Redesigning an antibody against a phage repressor

The target was a phage repressor protein from Capnocytophaga, possibly a single domain of it.

Target sequence: MQDTISIQITNRFFKALEEIIAKKEIRGIQTFCKLYEIDKRNLYKVKKEPDKFYLKPSWLHYLVKDFSVSATWLITGSGKIFTK

Starting antibody Fv, numbered sequentially along each chain: VH: QVQLQESGAELMKPGASVKLSCKTSGYDFSDNYMEWLKQRPGHGLEWVGEILPAFDSIKYNEKFKGRATFTADTSSNMAYMQLSSLTTEDSAIYYCARDSDNEDTILEYWGQGTSVTVSS VL: DIVMTQSPSSLSVSAGEKVTLSCKSSQSLLYYRLNTNMLAWYQQKPGQAPKLLIYGASTRASGVPDRFTGSGSGTDFTLTISSVQAEDLAVYYCQNTKAIPPTFGAGTKLELK

Computed backbone of the complex, before any changes:
């Protein structure tokens, strides 16, 4: 079982991914998974049961590096979701 | 084998609502997008929207916003589309389709289509 | 919405002939992060649901004969049937897979003489 802080980071990851899709920077979840060679079932397990299944730190890296998501916001919730 | 079986033809009056079903088998229903499409003769194909049952994640084409409602029952592997406030412009064949593995909106598997006729 | 324009609206050819169908999009379908043109082609035979032929502009779906070739990039795409068979009588649709809504062209009806 994951602690509250880890669950909050996981929830912010999915919120950022939804915002990236809403901004039309990526078509959908399956396109994100294809881009980074993620098994979509692992991503779905983490979203459904974030207290049981851990996100991979590399998933956070992709959002920060390629989609201008704030690393500070992802980790702490502080500031804006996007740096640009 | 992936199979999508749609409900039977519907004869409707203007102003009514219709609920179409798509029974699925041969794959993990909850982890795959289900797309709904409309095809009128001579007007081609039009995307109505999509649902990902695992997250109850739904997107509608703005043309159908407020009139189309998608639901899914993961215990029975059934997807549903309800279309309200019907007009004769809604007379069409409606398809359910499943996305390909790993590709958004590439429609690899299709139901046989449900004919909806709206006439006074 | 991305407008998909197909031409011709219909054509009639003899078996064995080469056929080229055009699809143009109002915006580029190139997704730069994957370097992939996000366009699909479908075949719809009379009385049947559409069948996926091509995705990513040029990748044939499983079980699709070699005579079907997709090409093009950006805003201009082509489906080529190198030697038309009697069973190829159908309407052919292109589809934008890059954006919501994933819009379709009006179709090209292929008839055999």
């Amino acid at each position: 079982m994951q602690d509250t802080i880890s669950i909050q980071i996981t929830n912010r990851f999915f919120k950022a991914l939804e915002e990236i899709i809403a901004k039309k920077e990526i078509r959908g979840i399956q396109t994100f998974c294809k881009l980074y060679e993620i098994d979509k079932r692992n991503l779905y397990k983490v979203k459904k049961e974030p207290d049981k299944f851990y996100l991979k730190p590399s998933w956070l890296h992709y959002l920060v590096k390629d989609f201008s998501v704030s690393a500070t916001w992802l980790i702490t919730g502080s500031g804006k979701i996007f740096t640009k | 084998q992936v199979q999508l079986q749609e409900s039977g033809a519907e004869l409707m009056k203007p102003g009514a609502s219709v609920k179409l079903s798509c029974k699925t088998s041969g794959y993990d229903f909850s982890d795959n997008y289900m797309e709904w499409l409309k095809q009128r003769p001579g007007h081609g194909l039009e995307w109505v929207g999509e649902i990902l049952p695992a997250f109850d994640s739904i997107k509608y084409n703005e043309k159908f916003k407020g009139r189309a409602t998608f639901t899914a029952d993961t215990s029975s592997n059934m997807a549903y589309m309800q279309l309200s406030s019907l007009t004769t412009e809604d007379s069409a064949i409606y398809y359910c389709a499943r996305d390909s593995d790993n590709e958004d909106t590439i429609l690899e598997y299709w139901g046989q289509g449900t004919s909806v006729t709206v006439s006074s | 919405d991305i407008v998909m324009t197909q031409s011709p609206s219909s054509l009639s050819v003899s078996a064995g002939e080469k056929v080229t169908l055009s699809c143009k999009s109002s915006q580029s379908l190139l997704y730069y992060r994957l370097n992939t043109n996000m366009l699909a082609w479908y075949q719809q035979k009379p009385g049947q649901a559409p069948k996926l032929l091509i995705y990513g502009a040029s990748t044939r779906a499983s079980g699709v004969p070699d005579r079907f070739t997709g090409s093009g990039s950006g805003t201009d795409f082509t489906l080529t049937i190198s030697s038309v068979q009697a069973e190829d009588l159908a309407v052919y649709y292109c589809q934008n897979t890059k954006a919501i809504p994933p819009t379709f062209g009006a179709g090209t009806k292929l008839e055999l003489k």

All structures and outcomes here come from computation, and none was measured.

The first trial, light-chain L34I in CDR-L1, was predicted to be deleterious. The leucine had rested against target K34 and L35, whereas isoleucine kept only L35. Both side chains are hydrophobic and equal in size, but isoleucine branches closer to the backbone, which may have left it unable to reach the lysine. The starting design remained the template.

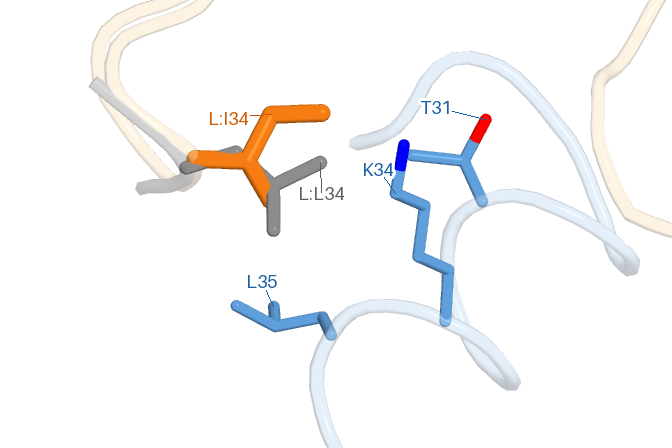
Light-chain L34I, with the old side chain in gray, the new one in orange and target T31, K34 and L35 in blue. Each close-up shows one of several predicted models, with close polar atoms joined by dashes; a bond that most other predictions lack is treated as absent in the text.

Light-chain M38Q, in the same loop, was predicted to be neutral and was not kept. Methionine had only grazed target R27 and T31, and glutamine made no lasting contact, so there was probably little to lose. Some heavy-chain contacts shifted, with no net effect.

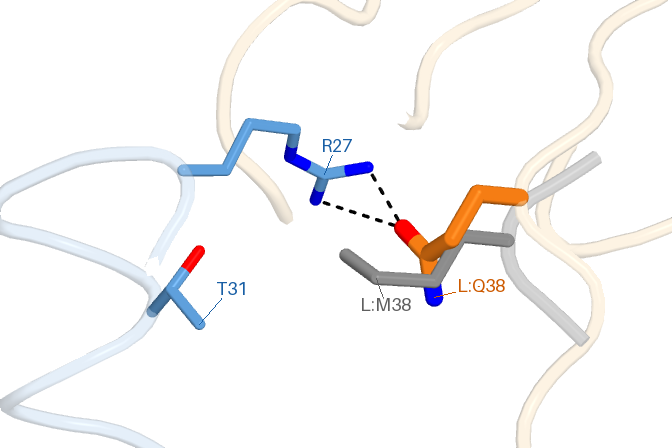
Light-chain M38Q near target R27 and T31.

Pairing heavy-chain N32S in CDR-H1 with D104E in CDR-H3 left the modelled interaction about as strong as before. Serine gave up the asparagine's hydrogen bond to target K40. The aspartate had nestled against target R27, G28 and Q30, hydrogen bonding to the backbone of G28, Q30 and T31 and to the T31 side chain. Glutamate preserved this arrangement, with I29 replacing G28 as a backbone partner, which suggested that the site could accommodate a longer acid. Neither substitution was carried forward.

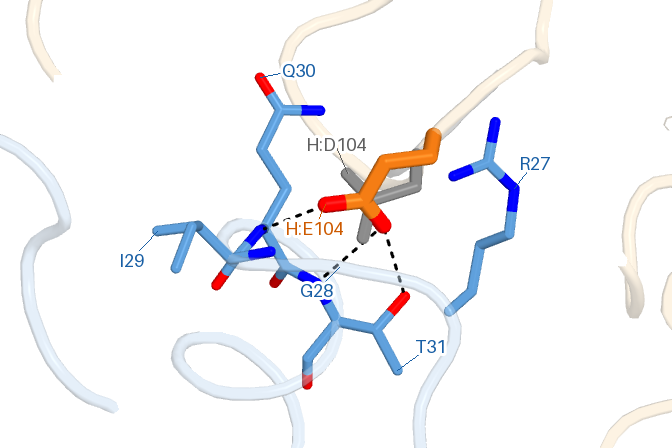
Heavy-chain D104E beside target R27, G28, I29, Q30 and T31.

Heavy-chain F55Q, in CDR-H2, gave a much poorer predicted binder. The phenylalanine ring had lain against target Y44, K47 and K48, and glutamine retained only K47. A tyrosine ring and the carbon stems of lysines offer a largely nonpolar surface, which a polar amide probably covered poorly.

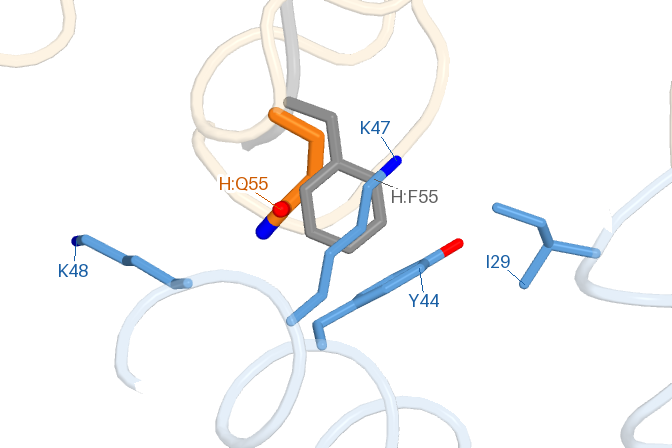
Heavy-chain F55Q with target I29, Y44, K47 and K48.

Heavy-chain F55D together with light-chain Y31K was predicted to destabilize the complex severely. The variant could not be placed reliably on the target, so its contacts were unknown. It lacked both the phenylalanine over target Y44 and the CDR-L1 tyrosine that had touched target I26 and hydrogen bonded to the backbone of E25. Charges may have suited neither site, but the two effects could not be separated.

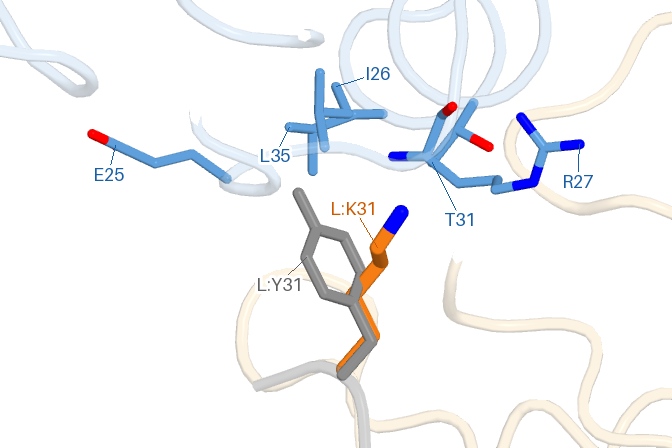
Light-chain Y31K, laid onto the earlier design's pose, near target E25, I26 and R27.

With heavy-chain N102T and D104L, both in CDR-H3, the modelled interaction got weaker. Position 102 was at the fringe of the interface with either side chain. Leucine at 104 still touched target R27, Q30 and T31, but it made none of the aspartate's hydrogen bonds. Heavy-chain E103 also lost its backbone hydrogen bond to target Q30, and light-chain Y31 came away from target I26. The missing carboxylate was the likelier cause, though this trial did not isolate it.

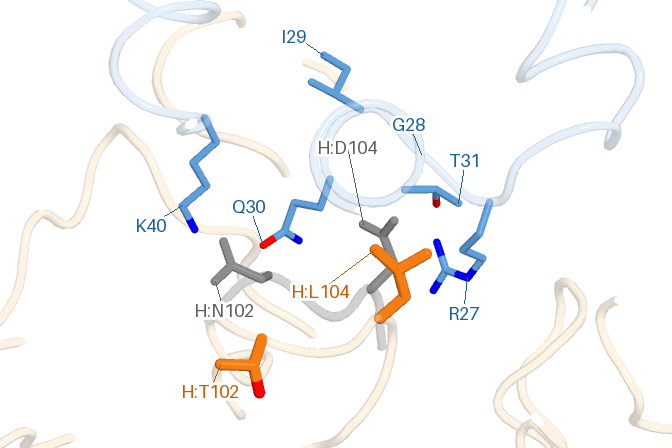
Heavy-chain D104L and N102T with target R27 through T31 and K40.

Heavy-chain D99N, also in CDR-H3, was expected to hurt badly, and it left the binding geometry uncertain. The aspartate had merely brushed target Q30, so direct contacts did not explain the result. Asparagine has nearly the same shape without the charge, so that charge may have supported the loop or complemented the basic target surface.

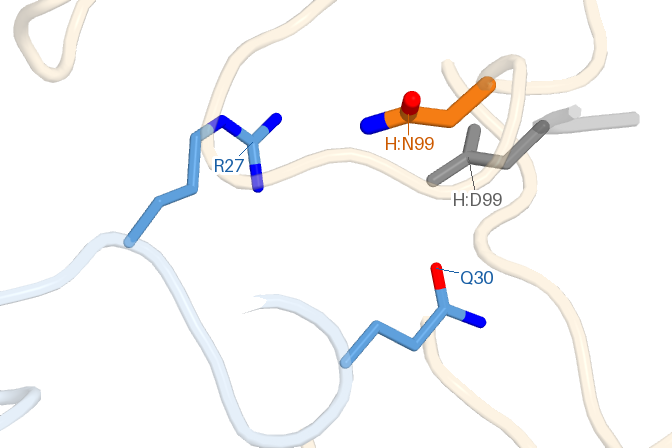
Heavy-chain D99N near target R27 and Q30.

Heavy-chain D99K was likewise predicted to be strongly deleterious. Again no dependable model of the complex emerged. With both an amide and a base faring so poorly, the acid appeared to matter far more than its slight contact with target Q30 implied.

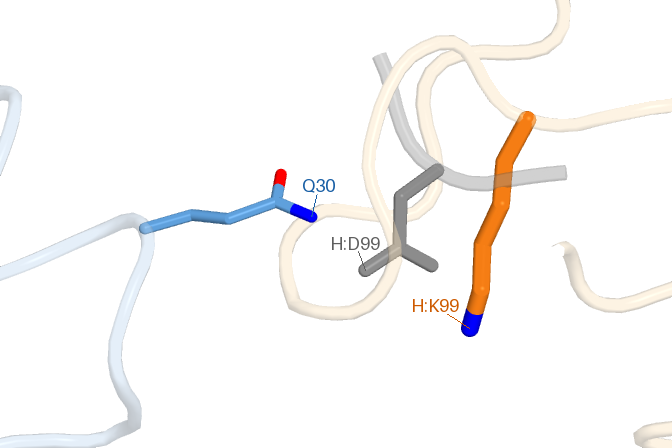
Heavy-chain D99K near target Q30.

The single substitution heavy-chain D104I made the modelled interaction much weaker. Isoleucine leaned on target R27 and T31 but lost the aspartate's hydrogen bonds. As in the leucine variant, the heavy-chain E103 bond to target Q30 and the light-chain Y31 contact with target I26 disappeared. Target G28 to T31 lies at the start of a helix, where exposed backbone NH groups welcome a carboxylate. That would explain why glutamate was tolerated while both hydrophobic variants fared worse.

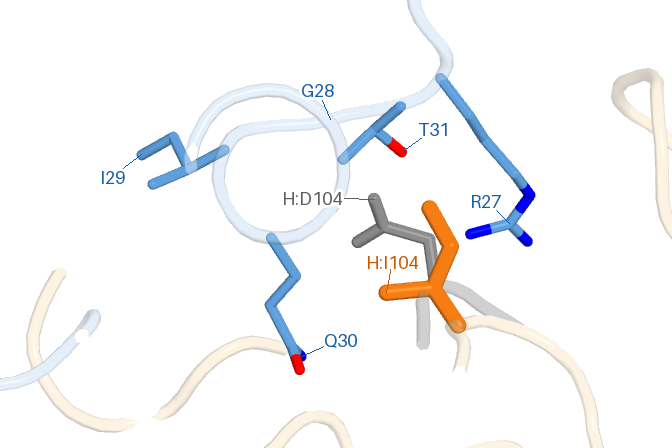
Heavy-chain D104I beside target R27, G28, I29, Q30 and T31.

Heavy-chain D101E, in CDR-H3, was predicted to be beneficial. Aspartate had made only glancing contact with target Q30 and K40. Glutamate formed salt bridges with target K40 and R41, along with a backbone hydrogen bond to K40. One extra methylene apparently brought the same charge within reach of this basic pair. This variant became the template.

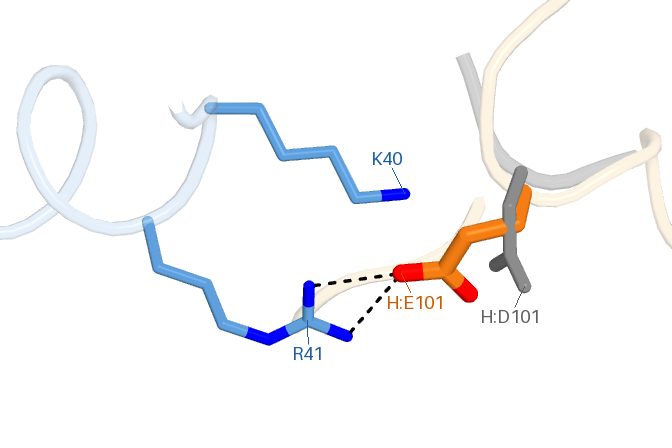
Heavy-chain D101E with target K40 and R41.

Adding heavy-chain N32Y and F55M was predicted to stabilize the complex further. Tyrosine exchanged the asparagine's hydrogen bond to target K40 for one to R41. In the template, phenylalanine 55 had contacted target F14, I29, L43, Y44 and K47, and methionine, flexible but still nonpolar, kept all except L43. Nearby, heavy-chain D31 gained a backbone hydrogen bond to target Y44, heavy-chain Y33 bonded to the backbone of target I29, and heavy-chain L52 also reached I29. The two loops seemed to settle more closely onto the target, although neither substitution could be credited alone. Both joined D101E in the new template.

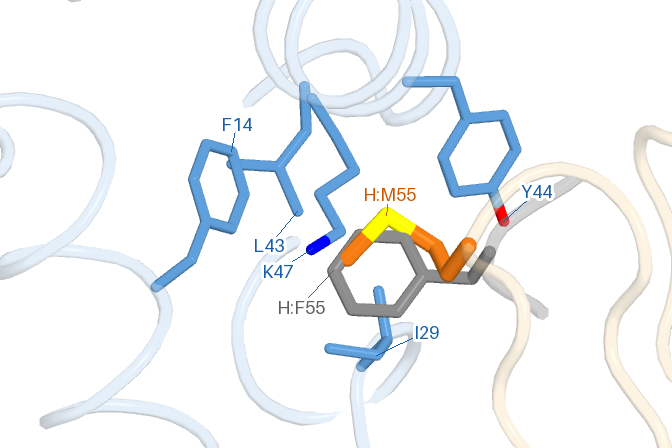
Heavy-chain F55M among target F14, I29, L43, Y44 and K47.

Heavy-chain T105S, in CDR-H3, was expected to make no real difference. Serine kept the threonine's hydrogen bond to target R27, suggesting that the methyl group was dispensable. The template stayed as it was.

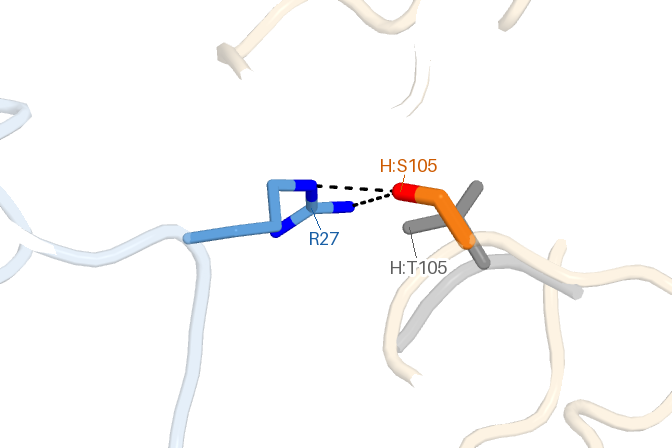
Heavy-chain T105S next to target R27.

Heavy-chain N102D came out neutral in the predictions and was not adopted. Like asparagine, aspartate only skimmed target Q30 and K34, and its charge found no salt bridge. The contacts that heavy-chain D31, Y33 and L52 had recently gained dropped out without an evident cost, so they may not have been the source of the earlier improvement.

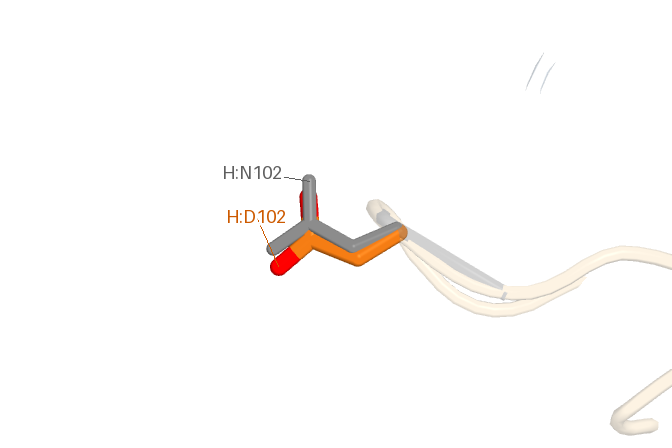
Heavy-chain N102D, with no target residue close enough to be drawn.

Combining heavy-chain T105S with light-chain I100L in CDR-L3 gave a predicted binder on a par with the template, which was retained. Serine again bonded to target R27. Leucine, like isoleucine, lay against R27 and made a backbone hydrogen bond to target K24, so either branching pattern seemed to fit.

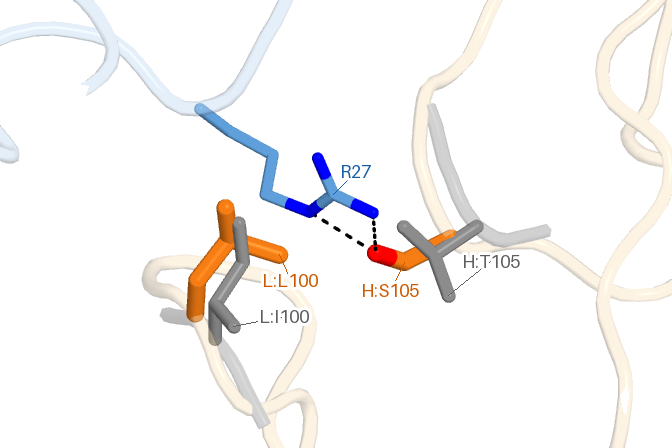
Light-chain I100L and heavy-chain T105S around target R27.

Heavy-chain L52I and M55F, both in CDR-H2, were together predicted to destabilize the complex. Isoleucine held on to target Y44 but lost the leucine's contact with I29. The restored phenylalanine touched everything methionine had, plus target L43, so a wider set of contacts at 55 did not ensure a better design. The altered branching at 52, the rigid ring at 55 or both could have been responsible.

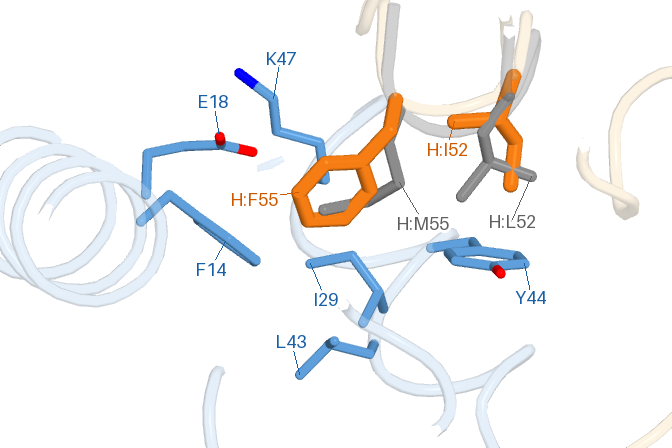
Heavy-chain M55F and L52I with target F14, I29, L43, Y44 and K47.

Heavy-chain D31R with Y32A, both in CDR-H1, produced a far poorer predicted binder. Arginine kept the aspartate's contacts with target Y44 but lost its salt bridge to R41 and its backbone hydrogen bond to K40. Alanine could not replace the tyrosine's bond to R41, and heavy-chain E101 lost its salt bridge to that residue too. The pair thus stripped target R41 of its partners and put a positive charge nearby, a plausible reason for the large drop.

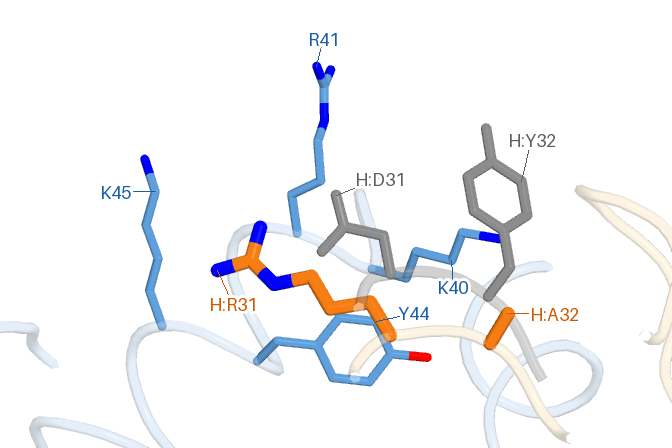
Heavy-chain D31R and Y32A facing target K40, R41, Y44 and K45.

Light-chain A99Q, in CDR-L3, was predicted to be neutral and was left out. Alanine had hardly reached target R27, while the longer glutamine rested against target K24. Heavy-chain M55 picked up target L43, but heavy-chain Y33 lost its hydrogen bond to target I29 and heavy-chain L52 lost its contact there, so gains and losses may have cancelled.

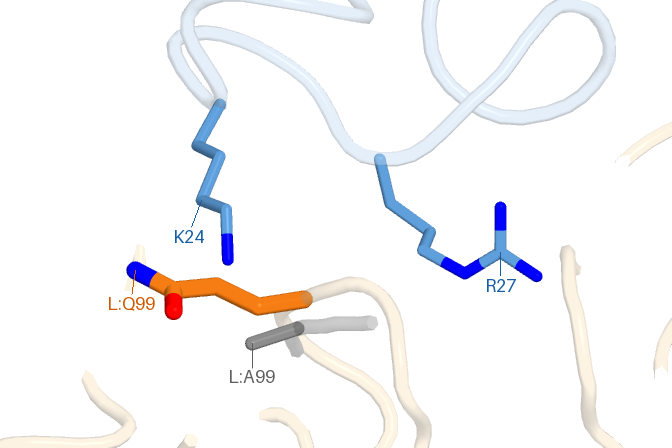
Light-chain A99Q near target K24 and R27.

The best design carried heavy-chain N32Y, F55M and D101E with an unchanged light chain. It was a better predicted binder than the starting antibody, and its interface was modelled with confidence.

Final sequence: VH: QVQLQESGAELMKPGASVKLSCKTSGYDFSDYYMEWLKQRPGHGLEWVGEILPAMDSIKYNEKFKGRATFTADTSSNMAYMQLSSLTTEDSAIYYCARDSENEDTILEYWGQGTSVTVSS VL: DIVMTQSPSSLSVSAGEKVTLSCKSSQSLLYYRLNTNMLAWYQQKPGQAPKLLIYGASTRASGVPDRFTGSGSGTDFTLTISSVQAEDLAVYYCQNTKAIPPTFGAGTKLELK

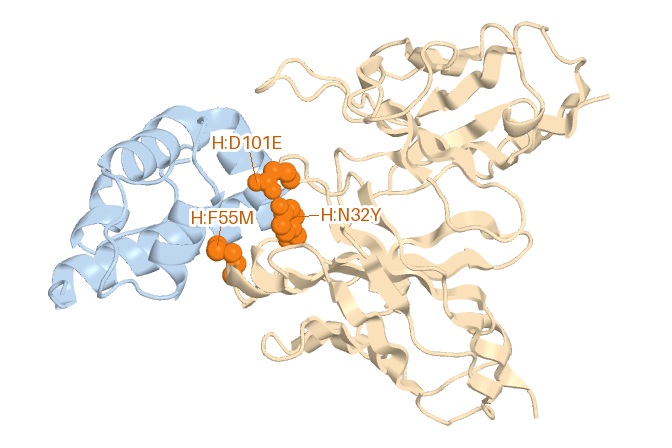
The final complex, with the target in pale blue, the antibody in pale orange and the side chains that differ from the start as orange spheres.

For this target, the predictions favor well-placed acids on the heavy chain. Position 104 needs a carboxylate for the target backbone around Q30 and T31, and position 101 does better with glutamate, which reaches target K40 and R41. Heavy-chain D31 and Y32 also engage R41, and heavy-chain D99 is best preserved despite its minimal contact. Heavy-chain E50 and E103 pair with target R27 and K34, and light-chain R33 with target E25, although those three positions were never varied.

The predictions also favor nonpolar cover for the target patch around F14, I29 and Y44, best supplied here by heavy-chain L52 and M55, and leucine at light-chain 34 against target K34 and L35. Light-chain Y31 is worth keeping, though it was only changed as part of a pair. Heavy-chain 102 and 105 and light-chain 38, 99 and 100 tolerated modest changes without benefit. The things to avoid are polar or charged side chains at heavy-chain 55, hydrophobic ones at 104, loss of the acid at 99, and substitutions that leave target R41 without partners.